Design review: a nanobody against a bacterial BrnT family toxin

The starting design is a nanobody (VHH) that sits against a bacterial BrnT family toxin using all three CDR loops and part of its framework.

Target sequence: MLDKIEGFDWDDANIGHIVRHAVTPFEVEEVTGGKYVVIPAKTVEWEKRWKLFGKTIFGRYLVVVFTIRRKLFRTVTAYEMNAAERNHYAPQIG

Starting design: QVQLVESGGALVQPGGSLRLSCAASGFTGTILSTRWYRQAPGKEREWVAGIYYDGNHESYEDSVKGRFTISRDDARNTVYLQMNSLKPEDTAVYYCAADALRRGSRYVFYTYWGQGTQVTVSS

Predicted complex (target, then binder):
Amino acid sequence: MLDKIEGFDWDDANIGHIVRHAVTPFEVEEVTGGKYVVIPAKTVEWEKRWKLFGKTIFGRYLVVVFTIRRKLFRTVTAYEMNAAERNHYAPQIG
Amino acid sequence: QVQLVESGGALVQPGGSLRLSCAASGFTGTILSTRWYRQAPGKEREWVAGIYYDGNHESYEDSVKGRFTISRDDARNTVYLQMNSLKPEDTAVYYCAADALRRGSRYVFYTYWGQGTQVTVSS
């Protein structure tokens, strides 16, 4: 799925949003470069959203909610996996 | 010109406490976060804690929650990791890393690393 994106769509709004959730753009980009699981998320205002479950290089487990606009990955929000999400997705991420 | 320097690593008995420091200098962009990592002999480096500069939000790896506290002193450009109730499993070289954003014609993200400080928890 993500092999078709041409880059990331960052601005002050989504950067500030995820930093408030203790996640940086660098960490989001890290998880997209490793092994991950993507599932559909709720469509909002005619825009499909997805959840990416991934791990940073040094072992931080994240959920990234994103959309794709003009072949760019746009982060909507991001946060740490809770215990249930880690138990379910960590074995699939590697 | 950007430097991160860790200090405060020492040998301590189980149950003891240490405070690590990460002093930053030479930054010209916006710092988004400072994070602590550790690496035990023969193991991969792992994330421990982070402080995020939007409201000083803190996050911790599960095994250190309630024992470690990250904090920030803006006047000294220094981030601290207060480590309490130390266990032999906490033995590692501890590294700090800072994520910075530079705004120009594009947003560019950088991560800078310190050299590490050794923490040893042993009887």
């Amino acid at each position: 799925m993500l092999d078709k994106i041409e880059g990331f769509d960052w601005d002050d709004a989504n950067i500030g949003h995820i930093v408030r959730h203790a996640v940086t753009p660098f960490e989001v980009e890290e998880v997209t470069g490793g092994k991950y699981v993507v599932i559909p998320a709720k469509t909002v205002e005619w825009e499909k959203r997805w959840k990416l479950f991934g791990k940073t290089i040094f072992g931080r487990y994240l959920v990234v909610v994103f959309t794709i606009r003009r072949k760019l990955f746009r982060t909507v929000t991001a946060y740490e996996m809770n215990a249930a999400e880690r138990n379910h997705y960590a074995p699939q991420i590697g | 010109q950007v430097q991160l320097v860790e200090s405060g690593g020492a040998l301590v008995q189980p149950g003891g406490s240490l405070r690590l420091s990460c002093a930053a200098s030479g930054f010209t962009g916006t710092i988004l976060s400072t994070r602590w990592y550790r690496q035990a002999p023969g193991k991969e480096r792992e994330w421990v804690a982070g402080i995020y500069y939007d409201g000083n939000h803190e996050s911790y790896e599960d095994s250190v929650k309630g024992r470690f506290t990250i904090s920030r002193d803006d006047a000294r450009n220094t981030v601290y990791l207060q480590m309490n109730s130390l266990k032999p499993e906490d033995t590692a070289v501890y590294y700090c890393a800072a994520d910075a954003l530079r705004r120009g014609s594009r947003y560019v993200f950088y991560t800078y690393w310190g050299q590490g400080t050794q923490v040893t928890v042993s009887s």

All structures and binding effects here are computed, not measured, and may be mistaken. Numbering is sequential along each chain, with no antibody scheme.

The binder's CDR3 covers the target's Trp10, Asp11, Asp12, Ile15 and Thr24 to Phe26, while CDR1 reaches target Ile15, Pro25 and Glu27. CDR2 lies along target Val19 and Ala22 to Thr24, extending to Arg60 and Glu80. The framework gathers around target Phe58.

1. Tyr53Phe removes the hydroxyl from a CDR2 residue that only grazes target Val19. Placed in the starting design, it leaves predicted binding where it was. Phenylalanine is just as marginal a neighbour of Val19, suggesting that the hydroxyl contributes little. The start remains the running best.

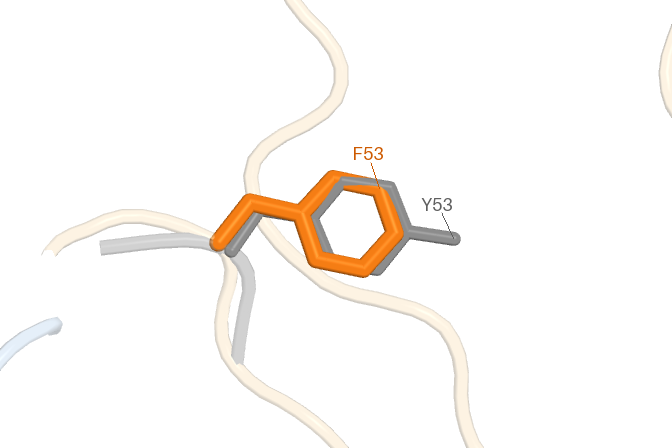
Tyr53Phe, with the old side chain gray and the new one orange; target residues, blue in the close-ups, are too distant to appear here. In every panel, a dashed line is a polar contact in that particular model; the discussion ignores those that don't recur across predictions.

2. Tyr107Phe alters a CDR3 ring that rests against target Asp11, Asp12 and Ile15 and hydrogen-bonds to Asp12. Checked in silico, it looks like a wash, and tyrosine stays. The hydrogen bond goes while the packing survives, so the ring probably matters more than its hydroxyl.

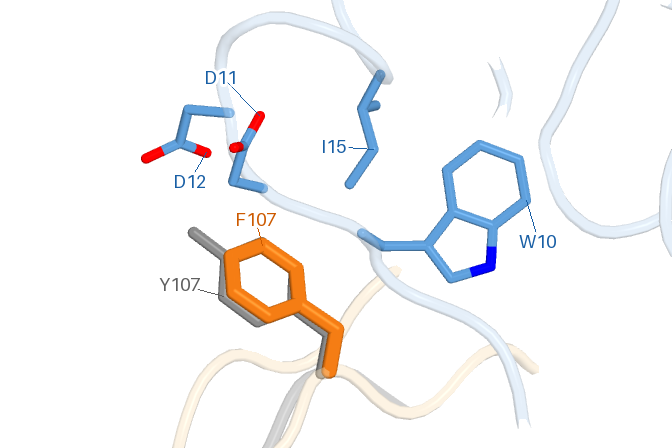
Tyr107Phe beside target Trp10, Asp11, Asp12 and Ile15.

3. Tyr107Asp replaces that same ring on target Asp11, Asp12 and Ile15 with a short acid. With it in place, predicted binding falls sharply. The complex cannot be modelled reliably, but the likely cause is lost ring packing, compounded by a negative charge beside two target aspartates.

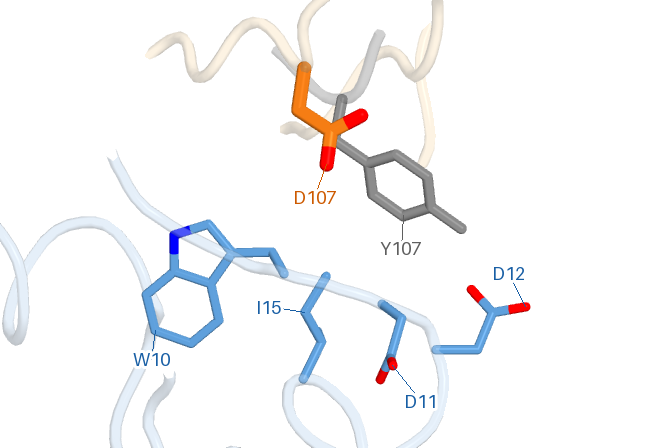
Tyr107Asp beside target Trp10, Asp11, Asp12 and Ile15.

4. Ser59Tyr enlarges a CDR2 residue that hydrogen-bonds to target Arg60 and Glu80. In the running best, it brings a large unfavorable shift in predicted binding. No dependable binding arrangement emerges. A bulky ring probably cannot fit where the small serine meets both charged partners.

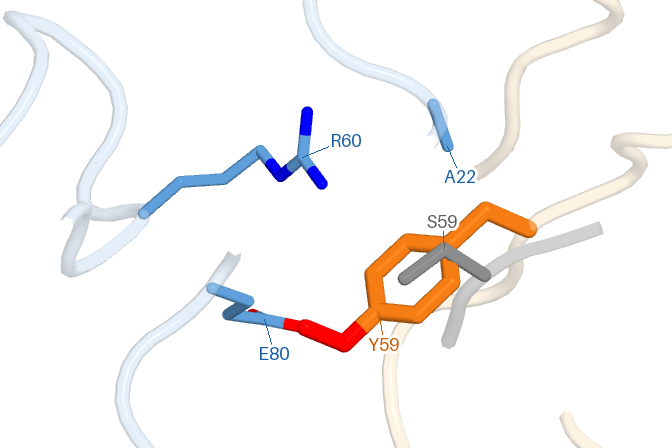
Ser59Tyr with target Ala22, Arg60 and Glu80.

5. His57Tyr exchanges the CDR2 ring lying against target Ala22 for a larger one. The computed result is about even, and the mutation is not kept. Tyrosine leans on target Arg20 instead, and binder Ser59 loses its hydrogen bond to target Arg60, so gains and losses may cancel.

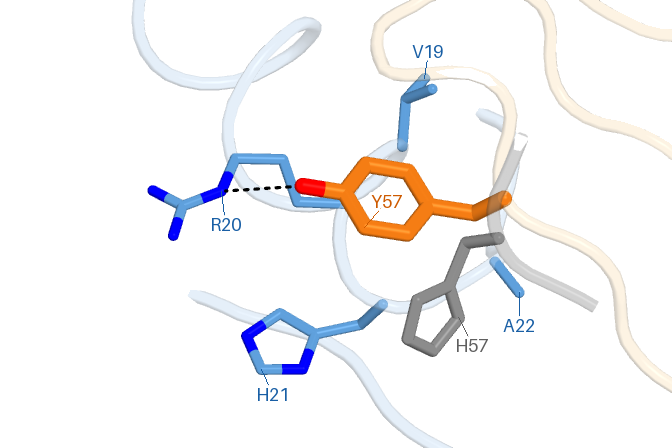
His57Tyr with target Val19, Arg20, His21 and Ala22.

6. Asp54Ala trims a CDR2 acid that sits against target Val19. With alanine in place, predicted binding rises, and this variant becomes the running best. Alanine keeps the Val19 contact, and binder Leu32 now shares it. Meanwhile, binder Tyr52 loses its hydrogen bond to the target's Ala22 backbone, and binder Asp99 comes close to the like-charged target Glu27. A methyl group plausibly suits the nonpolar valine better than a carboxylate, which is costly to shield from water.

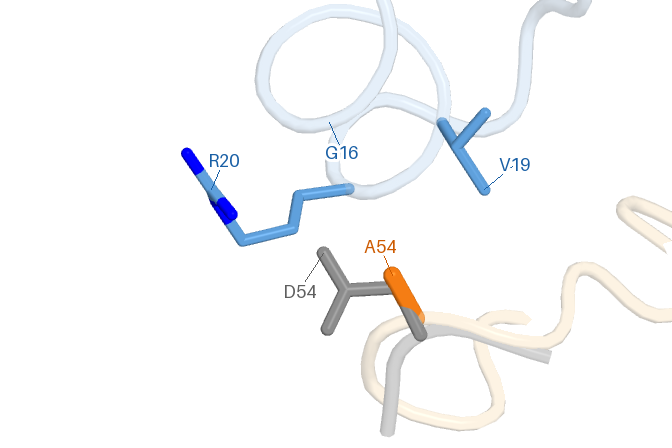
Asp54Ala near target Gly16, Val19 and Arg20.

7. His57Pro puts proline in place of the histidine touching target Ala22. In silico, it looks like a major upgrade, and it joins Ala54 in the running best. Proline contacts both target Arg20 and Ala22, whereas histidine and tyrosine each favored one. It also restricts the backbone and may hold CDR2 in its binding shape, though the contacts alone do not establish this.

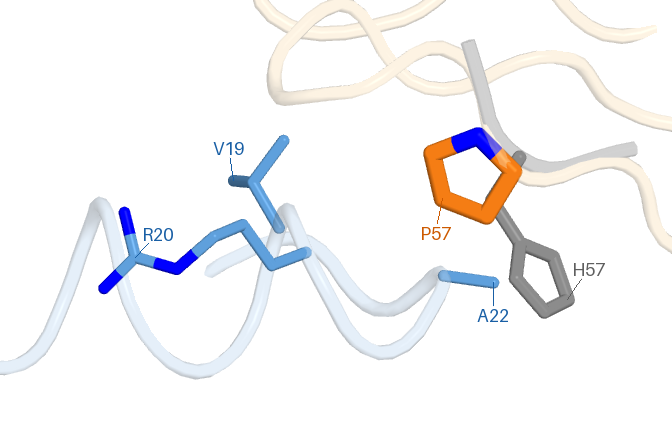
His57Pro near target Val19, Arg20 and Ala22.

8. Arg35Tyr replaces the CDR1 arginine that lies against target Glu27 and forms a salt bridge with it. Placed in the running best, it shifts predicted binding unfavorably. Tyrosine still touches Glu27 and hydrogen-bonds to it, binder Leu32 reaches target Thr24, and binder Tyr52 regains its bond to the target's Ala22 backbone. These apparently fail to make up for the lost charge pairing.

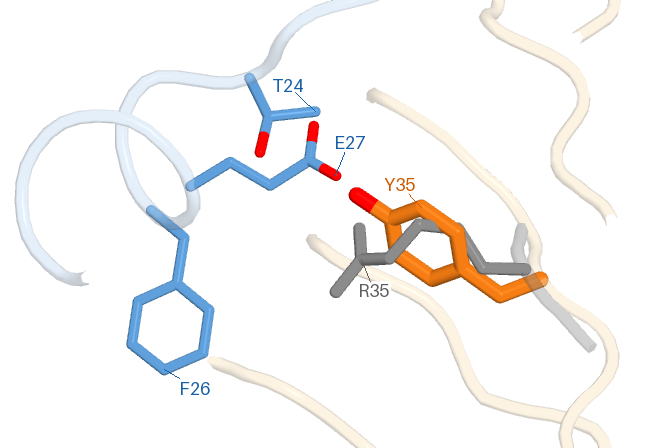
Arg35Tyr with target Thr24, Phe26 and Glu27.

9. Asp99Glu lengthens a CDR3 acid that hydrogen-bonds to target Thr24, nestles against Thr24 and Phe26, and lies near Glu27. With glutamate in place, computed binding falls. Its own contacts are unchanged, but binder Tyr52 loses a hydrogen bond to target Glu27, and binder Thr111 comes off target Phe26. The extra length seems to unsettle other contacts.

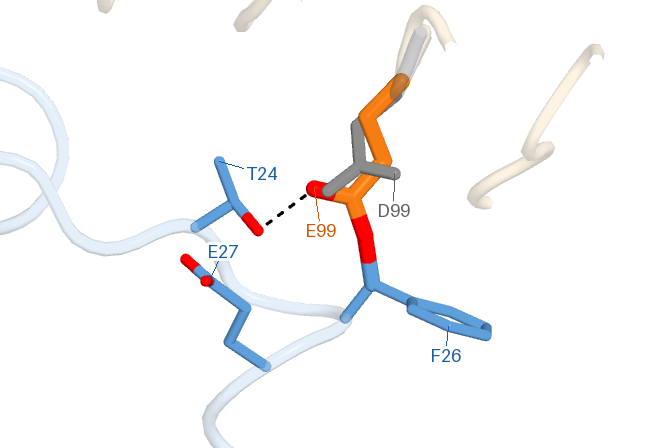
Asp99Glu with target Thr24, Phe26 and Glu27.

10. Thr34Ile changes a CDR1 residue that has no lasting contact with the target. Checked computationally, it looks like a downgrade. Isoleucine makes no lasting contact either, and binder Tyr52 recovers its hydrogen bond to the target's Ala22 backbone. The contacts do not explain the loss.

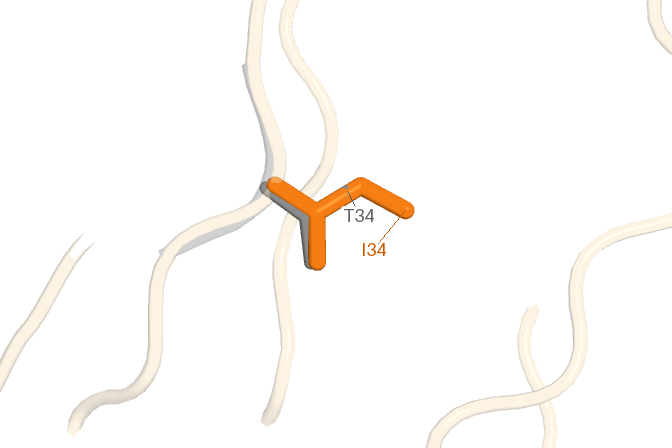
Thr34Ile, with no target residue near enough to be drawn.

11. Ser59Asn substitutes an amide for the hydroxyl bonded to target Arg60 and Glu80. It shifts predicted binding strongly for the worse. Asparagine only brushes target Ala22, Arg60 and Glu80. Among other changes, binder Ala54 leaves target Arg20, and binder Tyr52 trades its hydrogen bond to target Glu27 for one to the Ala22 backbone. Taken with Ser59Tyr, this suggests that the site needs small size as well as polarity.

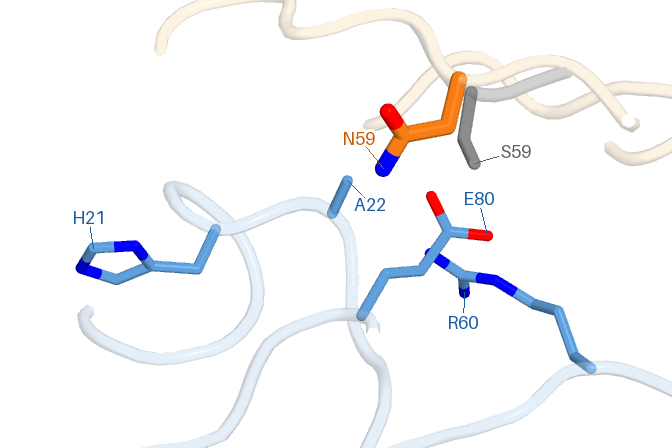
Ser59Asn with target His21, Ala22, Arg60 and Glu80.

12. Phe109Asn puts a small polar group where a CDR3 ring meets target Trp10, Ile15 and Pro25. With it in place, expected binding drops steeply. The binder's placement becomes uncertain, so no new contacts can be assigned. Asparagine is probably too short and too polar to cover this hydrophobic patch.

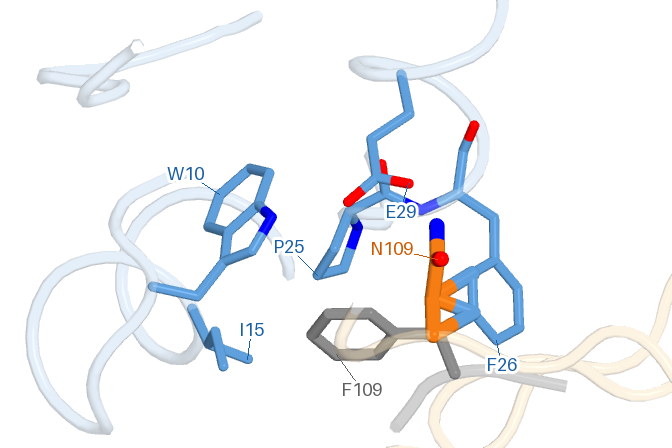
Phe109Asn among target Trp10, Ile15, Pro25, Phe26 and Glu29.

13. Thr111Leu changes the CDR3 threonine resting on target Phe26. In silico, it looks like an upgrade, and it is carried forward with Ala54 and Pro57. Leucine has the same partner. Its larger, wholly nonpolar side chain likely covers the aromatic ring better than threonine does.

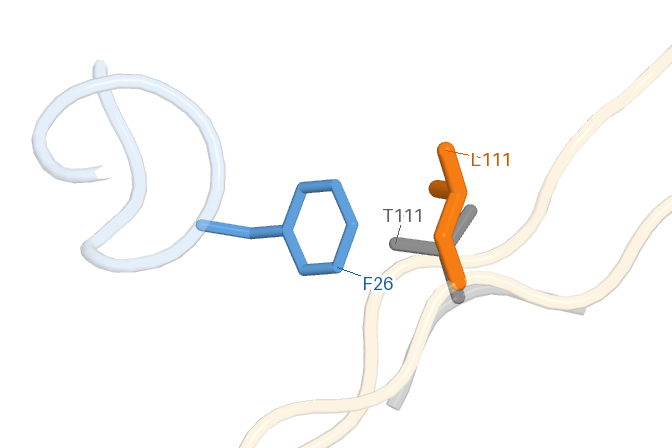
Thr111Leu beside target Phe26.

14. Arg35Leu swaps the arginine paired with target Glu27 for a shorter, uncharged side chain. In the running best, it moves predicted binding in the unfavorable direction. Leucine scarcely reaches Glu27, and binder Tyr52 also stops packing against that residue. As with tyrosine here, the missing salt bridge is the likely cost.

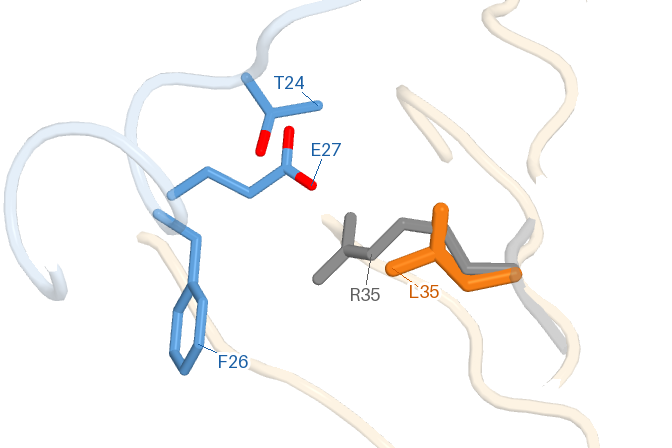
Arg35Leu with target Thr24, Phe26 and Glu27.

15. Asp99Met replaces the acid that bonds to target Thr24 and touches Phe26, near Glu27, with a long neutral chain. With methionine in place, predicted binding falls a long way. No trustworthy model of the complex results. Losing the hydrogen bond and adding bulk may outweigh any relief of charge repulsion.

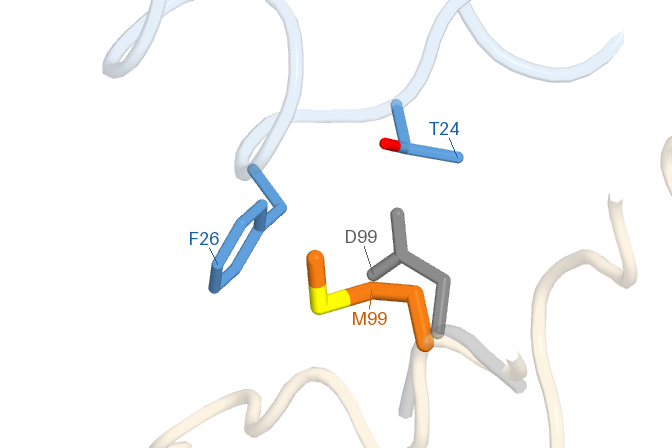
Asp99Met laid onto the earlier design's pose, with target Thr24 and Phe26.

16. Asp99Glu returns, now alongside binder Leu111, with the aspartate still against target Thr24 and Phe26 and near Glu27. This time the calculation shows little difference, and aspartate stays. Glutamate keeps the Thr24 bond and the packing, and adds a hydrogen bond to the target's Phe26 backbone. Elsewhere, binder Arg35 and Trp47 gain contacts with target Thr24 and Phe58, while binder Leu32, Tyr52 and Phe109 lose packing with target Val19, Glu27 and Phe26, respectively. These changes may balance, and the effect of glutamate seems to depend on its neighbours.

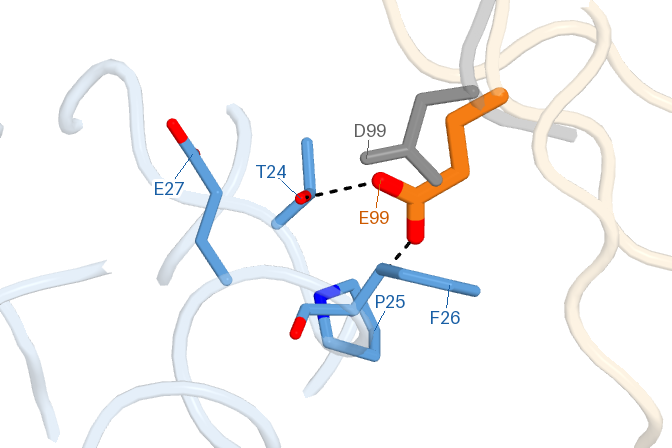
Asp99Glu with target Thr24, Pro25, Phe26 and Glu27.

17. Asp99Thr puts a branched, neutral polar residue where aspartate meets target Thr24 and Phe26. Placed in the running best, it shifts predicted binding far downward. The variant has no convincing docked position. Threonine can form hydrogen bonds, but may lack the reach or geometry of a carboxylate.

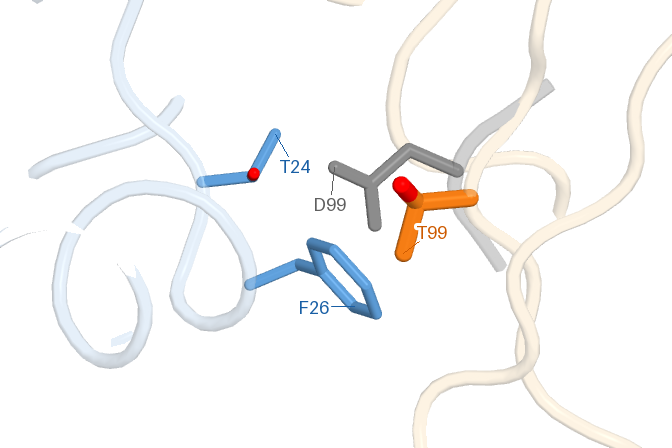
Asp99Thr laid onto the earlier design's pose, with target Thr24 and Phe26.

18. Asp99Arg reverses the charge of the residue bonded to target Thr24, next to Phe26 and Glu27. In silico, it looks like a severe downgrade, and the running best stands. The modelled complex is too uncertain to show any pairing with Glu27. Since only the acids give a well-defined complex, a carboxylate probably serves Thr24 or the shape of CDR3 in a way the other side chains do not.

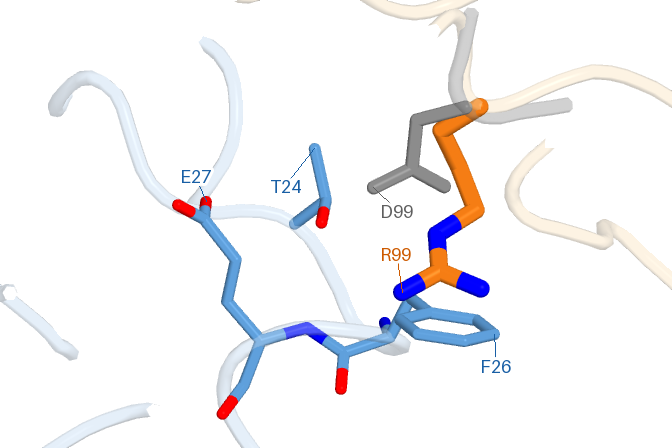
Asp99Arg laid onto the earlier design's pose, with target Thr24, Phe26 and Glu27.

The best design overall is variant 13, which carries Asp54Ala, His57Pro and Thr111Leu. It is predicted to bind far better than the start, and its interface is modelled with confidence.

Final design: QVQLVESGGALVQPGGSLRLSCAASGFTGTILSTRWYRQAPGKEREWVAGIYYAGNPESYEDSVKGRFTISRDDARNTVYLQMNSLKPEDTAVYYCAADALRRGSRYVFYLYWGQGTQVTVSS

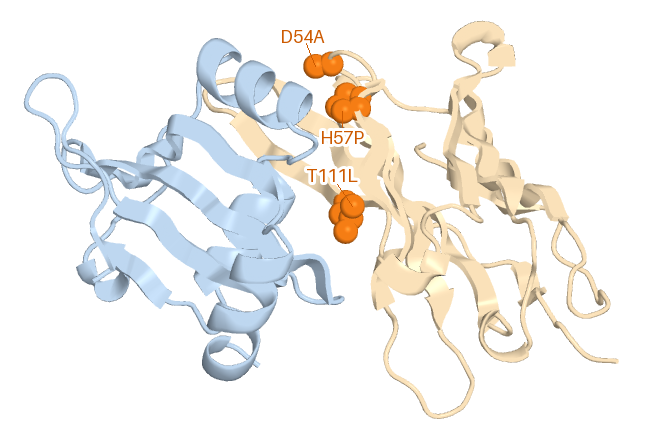
The whole final complex, with the target pale blue, the binder pale orange and the side chains that differ from the start as orange spheres.

Against this target, the predictions favor nonpolar side chains on its nonpolar surfaces. That means an aromatic ring at binder position 107 against target Asp11, Asp12 and Ile15, phenylalanine at 109 over target Trp10, Ile15, Pro25 and Phe26, and leucine at 111 on target Phe26. In CDR2, they favor alanine at 54 and proline at 57, facing target Val19, Arg20 and Ala22.

The preferred polar residues are specific: binder Arg35 for target Glu27, the small binder Ser59 for target Arg60, and binder Asp99 for target Thr24, where glutamate at best draws level. Binder Tyr37, Arg45, Trp47 and Trp113 around target Phe58 also form part of the modelled interface. So do binder Leu32 and Tyr52, and the salt bridges from binder Asp62 and Arg103 to target Arg86 and Asp12, though no variant tests these positions.

The predictions argue against small polar replacements for the binder's rings at 107 and 109, larger residues at 59, loss of the positive charge at 35 or the acid at 99, and isoleucine at 34.